Sequence variants of a minibinder against a Cellulomonas DUF6314 protein

The site on this DUF6314 domain-containing protein from Cellulomonas posed a problem of mixed chemistry. Its strands displayed aromatic and aliphatic side chains among charged ones, so the 69-residue minibinder had to cover greasy surface without leaving polar groups unpartnered. All structures and outcomes were computed, not measured.

Target: MLLDRFAGGWSVDRAVVDTRAGADGHLSGTARFEPTGDGSLAYVESGVLTFGGHVSPAGRRLLLRGAGGRSVDVLFGDGRFFYRFDLVDDRWTGEHPCAEDIYTMTGRFLDADRFEEIWHALGPSKDYRLTTTYRRSAS

Starting binder: MEVEIYFNPGGKPSVFTKEEVEKASKILIEKAKTPKQKRQVKKAIAILEWAKDQYFYLPKDVLKVTLND

Folding the sequences together gives this model.
């Protein structure tokens, strides 16, 4: 299945850099892509966000659903559409336009046990990048 | 000075809404007096925007932001 490469548990290391605000952040934690029984994967992330000398628990829930061919839809936990990406070979790209803001992402498998995603959010009042590295874990 | 902003008092974690980020931003801007504190507030607001945009949640009830002189 197209989504099988993501399934299972992963460690997560995410750096966030906001050049407009001169701010940075870092999340360290874990994520799981769990089969839902209908061919989709439930994504659950949990970790610790560090920013500006502060530390906070943080998490995220998404749903990955095949959209035909090599396409995957990613939905927020409430079912709203987030973005679509096409997986070609070991790479994928996606775009999420929202009002005057544009969010772009690229992802790639480095090998069977590692992948990374890079997001760039650009708009009149925002300009930030997220670089996330996933490493497959036993849990 | 420590500014406490409550999102889900006593409740389960939730995703930041536009309204919650706006509320937090207003409180932080109002509390900041010095240029250093205003710069700290700008950074804190950026982080809240990241969390809202990327659908992150805090597992509990309060964001604490320290504003230094």
């Amino acid at each position: 299945m197209l989504l099988d490469r993501f399934a299972g548990g992963w460690s997560v290391d995410r750096a966030v850099v906001d050049t407009r605000a001169g701010a940075d952040g870092h999340l360290s934690g874990t994520a799981r892509f769990e089969p839902t029984g209908d061919g989709s994967l439930a994504y659950v992330e949990s970790g610790v966000l560090t920013f500006g000398g502060h530390v906070s628990p943080a998490g995220r829930r998404l749903l990955l659903r095949g959209a035909g061919g090599r396409s995957v839809d990613v939905l927020f936990g409430d079912g709203r559409f987030f973005y679509r990406f096409d997986l070609v070979d070991d790479r994928w790209t996606g775009e999420h336009p929202c009002a005057e803001d544009i969010y772009t992402m690229t992802g790639r498998f480095l090998d069977a046990d590692r992948f990374e995603e890079i997001w760039h959010a650009l708009g009149p009042s925002k300009d930030y990048r997220l670089t996330t590295t996933y490493r497959r874990s036993a849990s | 000075m420590e500014v406490e902003i409550y999102f889900n008092p006593g409740g389960k974690p939730s995703v930041f809404t536009k309204e919650e980020v706006e509320k937090a931003s207003k409180i932080l801007i109002e509390k900041a007096k010095t240029p250093k504190q205003k710069r700290q507030v700008k950074k804190a607001i950026a982080i809240l925007e990241w969390a809202k945009d990327q659908y992150f949640y805090l597992p509990k009830d309060v964001l604490k932001v320290t504003l230094n002189d």

Each variant was built on, and compared with, the best design so far, called the reference.

1. I to M at position 47, F to V at 56 and Y to E at 57 — predicted call: far better. On the binder's second helix, I47 had met only target F51, whereas M47 also reached L49 and H54. In the following loop, V56 gave up the phenylalanine's contacts with target R14 and R60 and only grazed A58 and G59. Binder E57 kept the backbone hydrogen bond to target G59 and added a salt bridge to R61. This comparison could not apportion credit, and all three substitutions entered the reference.

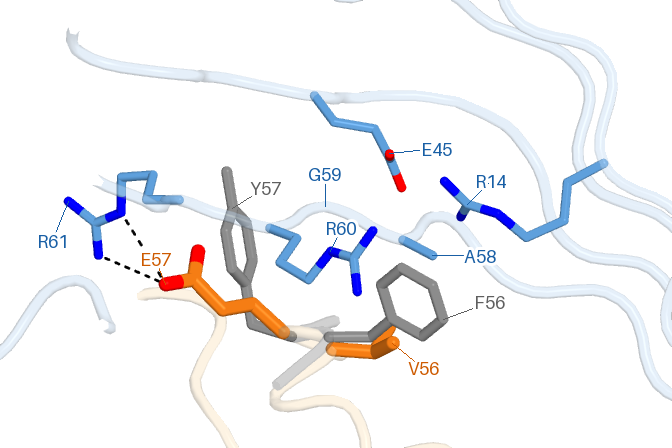
Y to E at 57 and F to V at 56, with old side chains gray, new ones orange, and target R14, A58, G59, R60 and R61 blue. Dashes in these pictures mark polar contacts in a single prediction; the description keeps to bonds found in a majority of the models.

2. L to E at position 58 rendered the binder far less potent in predicted binding. The leucine had rested against target A58, but the glutamate found no stable partner. The binder shifted, and its M47 lost target L49 and H54. A charge was probably ill suited to this nonpolar spot, and the reference kept L58.

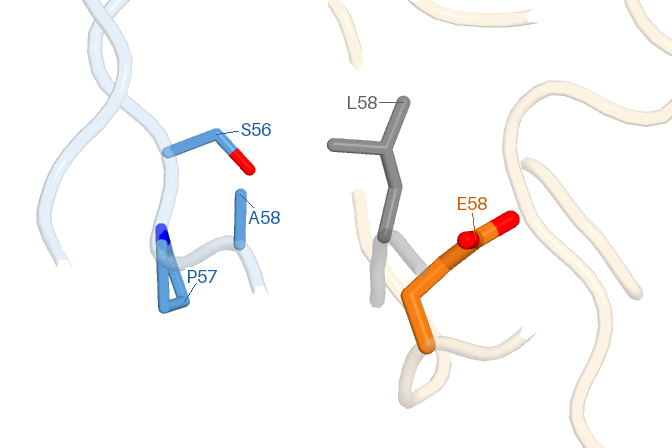
L to E at 58, with target S56, P57 and A58.

3. For the variant with A to V at position 46, M to F at 47 and Q to D at 54, computed affinity fell far below the reference. Binder V46 traded target F51 for D18 and A21, while binder F47 retained only F51. Binder Q54 had hydrogen-bonded to target R60 and Y128 and lain against W119 and L130; the shorter aspartate made only glancing contacts. Any of these changes could have mattered, and none was kept.

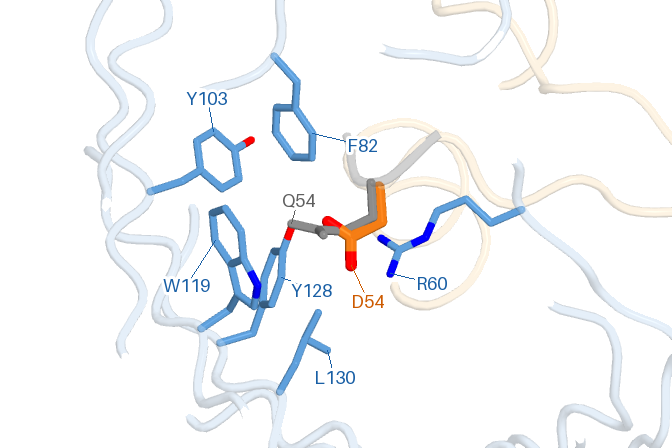
Q to D at 54, with target R60, W119, Y128 and L130.

4. Predicted binding verdict for A to D at position 46, E to R at 57 and L to F at 58: worsened. Binder D46 met target Y128 instead of F51. Binder R57 kept its backbone bond but lost the salt bridge to target R61, which it plausibly repelled. Binder F58 spread onto target L49 and S56, and the whole binder shifted, complicating any attribution. The reference stood.

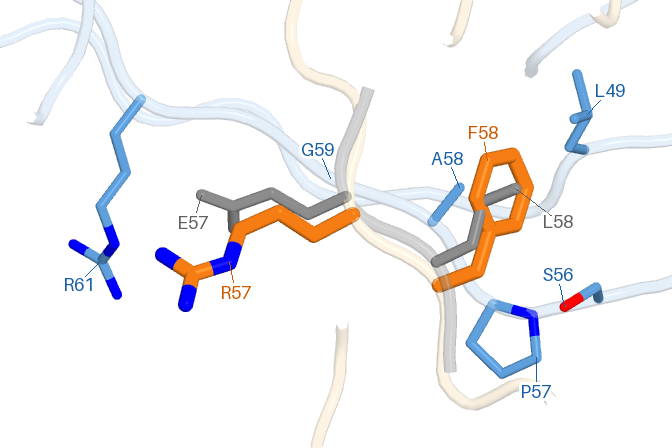
E to R at 57 and L to F at 58, with target L49, S56, A58, G59 and R61.

5. Modelled affinity after Y to G at position 55: improved. The loop tyrosine had leaned on target F76, whereas glycine merely brushed G59, R60 and F76. The contacts did not explain the gain, though glycine may have let the loop adopt a backbone shape less accessible to other residues. G55 joined the reference.

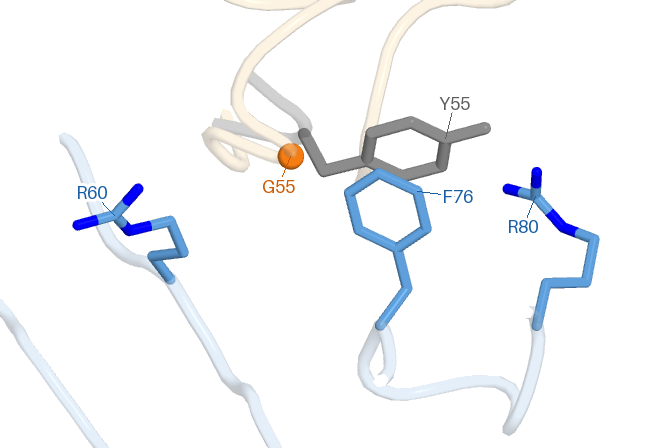
Y to G at 55, with target R60, F76 and R80.

6. E to Q at position 49 — predicted call: no appreciable difference. Neither side chain held a lasting contact with the target, which suggested that this charge mattered little. The reference retained E49.

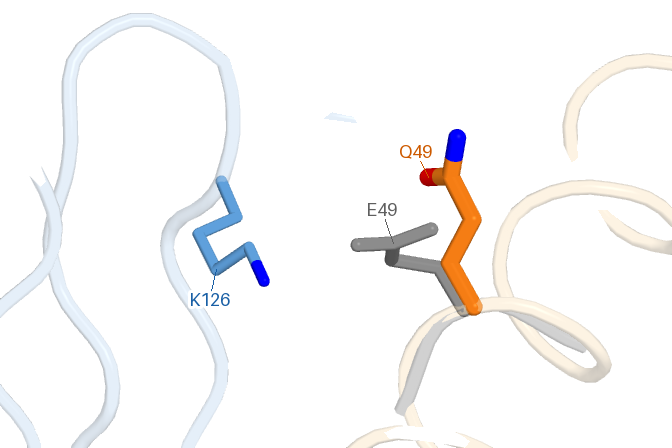
E to Q at 49, with target K126.

7. E to Y at position 57 left the binder less potent in modelled binding. Restoring the starting tyrosine preserved the backbone bond to target G59 but exchanged the R61 salt bridge for contact with R60. Binder Q54 also lost its hydrogen bond to target Y128. This reversal isolated one substitution from variant 1 and supported a role for the glutamate, probably through charge pairing. E57 stayed.

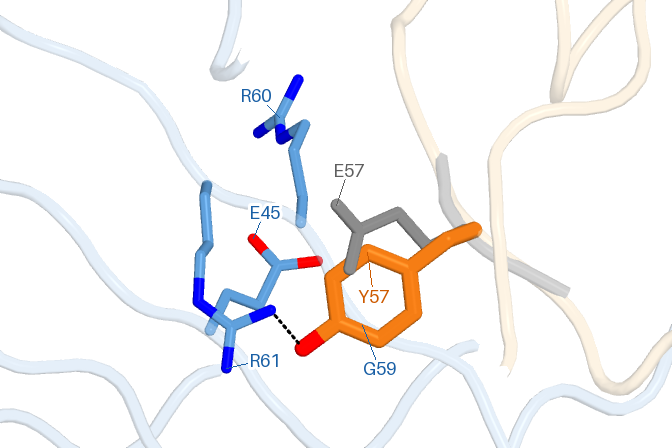
E to Y at 57, with target G59, R60 and R61.

8. For the variant with A to L at position 46, L to M at 63 and K to A at 64, expected affinity fell. Binder L46 lay against target D18 instead of F51, perhaps a poor match of hydrocarbon and carboxylate. On the binder's second strand, M63 skimmed target H54 and A64 made a backbone hydrogen bond to it, where neither predecessor had held contact. Binder Q54 again lost its bond to target Y128. The effects could not be separated, and the variant was dropped.

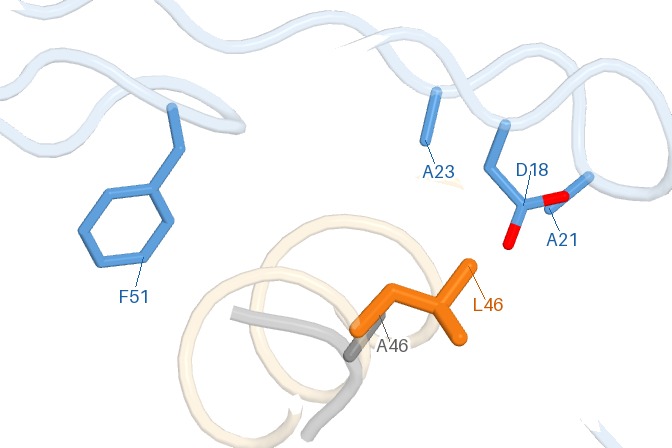
A to L at 46, with target D18, A21, A23 and F51.

9. Computed binding verdict for G to W at position 55: worsened. Tryptophan regained the contact with target F76 that tyrosine had made. Both aromatics had now trailed glycine, suggesting that freedom or room in this loop was worth more than covering F76. G55 remained.

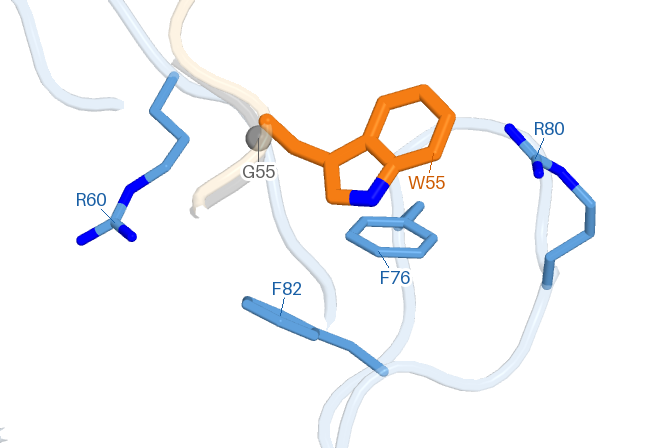
G to W at 55, with target R60, F76, R80 and F82.

10. Predicted affinity after M to Y at position 47, E to Q at 49 and V to T at 56: reduced. Binder Y47 touched target L49 and F51, as the reference's methionine had, and binder T56 sat as lightly as valine. Binder Q49 reached target K126, while binder K43 lost target G52. These modest differences offered no clear explanation, and the reference was unchanged.

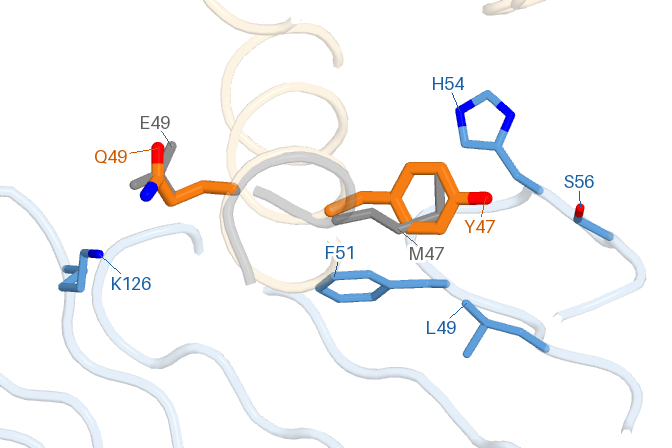
M to Y at 47 and E to Q at 49, with target L49, F51, H54 and K126.

11. A to I at position 44 — predicted call: better. Alanine had made no consistent contact, but isoleucine extended from the helix to target H54. Nonpolar contact with the histidine apparently outweighed the loss of contacts from binder K42 and K43 to target A21 and G52. I44 was carried forward.

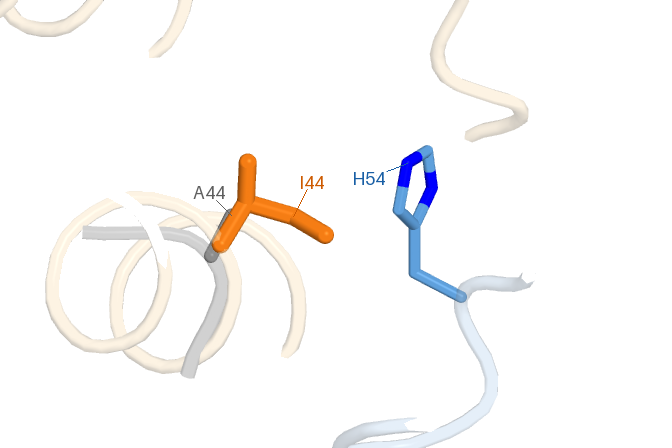
A to I at 44, with target H54.

12. V to Q at position 56 made the binder less potent in computed binding. Valine had lightly touched target A58, G59 and R60, whereas glutamine hydrogen-bonded to target R14, E45 and the G59 backbone. Meanwhile, binder Q54 lost its bond to target Y128. The new bonds may not have repaid that loss and the cost of stripping water from polar groups. V56 was retained.

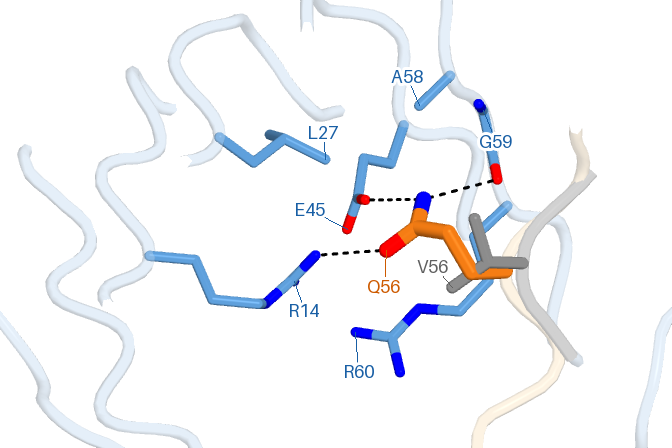
V to Q at 56, with target R14, E45, A58, G59 and R60.

13. For the variant with I to Y at position 44, modelled affinity fell relative to the reference. Both side chains contacted target H54, so reaching it was evidently not enough. Binder K42 regained target A21, but binder Q54 no longer nestled against target Y128, hinting that the larger ring altered how the helix sat. I44 stayed.

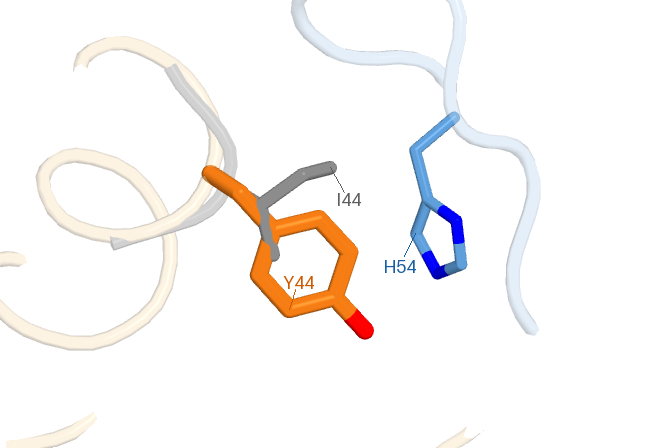
I to Y at 44, with target H54.

14. Expected binding verdict for W to V at position 50: worsened. The indole had spanned target V16, L49, F51 and Y128, while valine reached only V16 and Y128. Nearby contacts rearranged, with binder I44 moving from target H54 to F51 and binder M47 losing target L49 and H54. The broad ring probably both covered this hydrophobic patch and positioned its neighbours. W50 was kept.

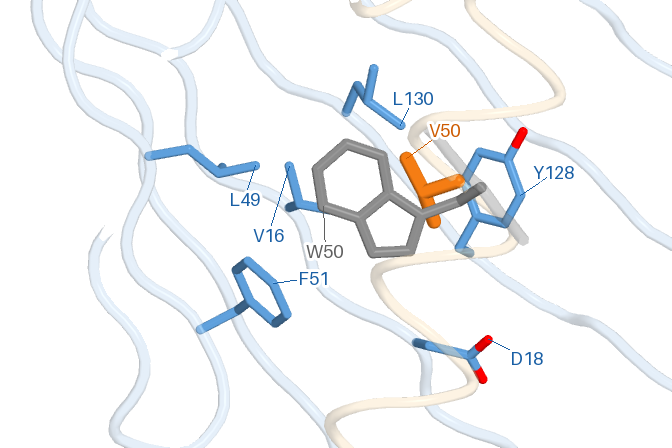
W to V at 50, with target V16, L49, F51 and Y128.

15. Computed affinity after Q to F at position 54: reduced. Phenylalanine preserved the backbone hydrogen bond to target R60 and added contacts with F82 and Y103, but could not replace the glutamine's hydrogen bond to Y128. Despite its aromatic lining, this pocket seemed to favor a polar group with enough reach to make that bond. Q54 remained.

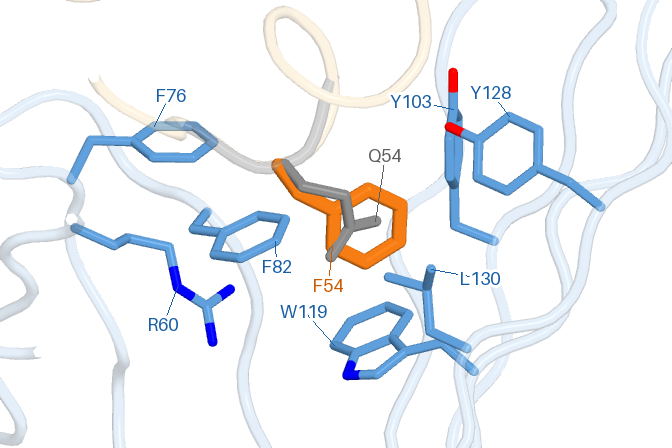
Q to F at 54, with target R60, F82, Y103, W119 and Y128.

16. K to T at position 42, D to F at 53 and L to A at 63 — predicted call: far worse. Binder T42 settled against target A21, and binder A63 lost a faint contact with target H54. Binder D53 had hydrogen-bonded to target Y103 and Y128 and paired with K126; phenylalanine gave up those bonds to lie against F82, H96, Y103 and W119. Binder I44 and Q54 also disengaged from target H54 and Y128, respectively. The broken polar network was the likeliest cause, though position 53 was never varied alone. The reference stood.

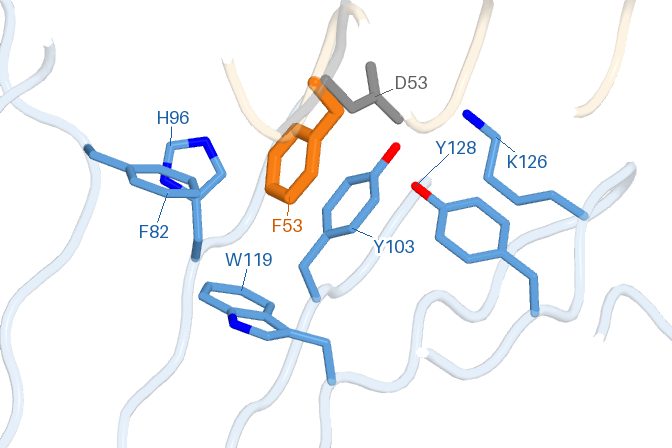
D to F at 53, with target F82, H96, Y103, W119, K126 and Y128.

The best design was variant 11, which carried I44, M47, G55, V56 and E57. It was predicted to bind far better than the start, with a confidently modelled interface.

Final binder: MEVEIYFNPGGKPSVFTKEEVEKASKILIEKAKTPKQKRQVKKIIAMLEWAKDQGVELPKDVLKVTLND

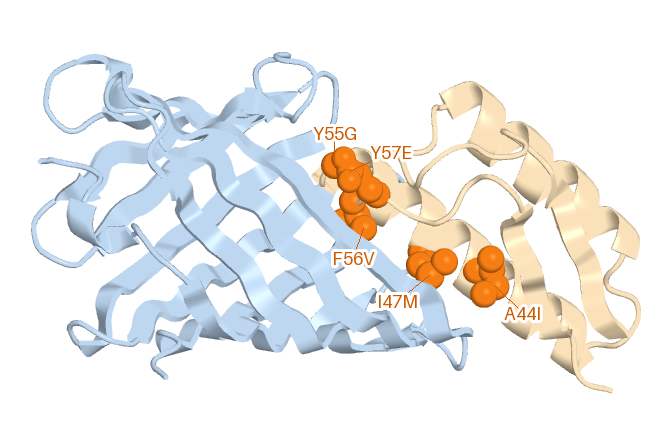
The final complex, with the target pale blue, the binder pale orange and side chains that differ from the start as orange spheres.

The predictions favored a helix that presented nonpolar side chains followed by polar ones. A medium aliphatic residue at binder position 44 met target H54, a flexible methionine at 47 lay across L49, F51 and H54, and a large aromatic at 50 covered V16, L49, F51 and Y128. An aspartate at binder position 53 engaged target Y103, K126 and Y128, and a glutamine at 54 bonded to R60 and Y128. The preferences at 47 and 53 rested on combined substitutions and were less certain.

In the binder's loop, the predictions favored glycine at 55, a small nonpolar residue at 56, an acid at 57 facing target R61, and leucine at 58 against target A58. They argued against aromatics at binder positions 44, 54, 55 and 57, valine at 50, glutamine at 56 and especially an acid at 58. Larger residues at 46 appeared only in poorer variants, always alongside other substitutions. Added contacts often accompanied weaker predicted binding, so matching each patch's chemistry was a better guide than touching more of the target.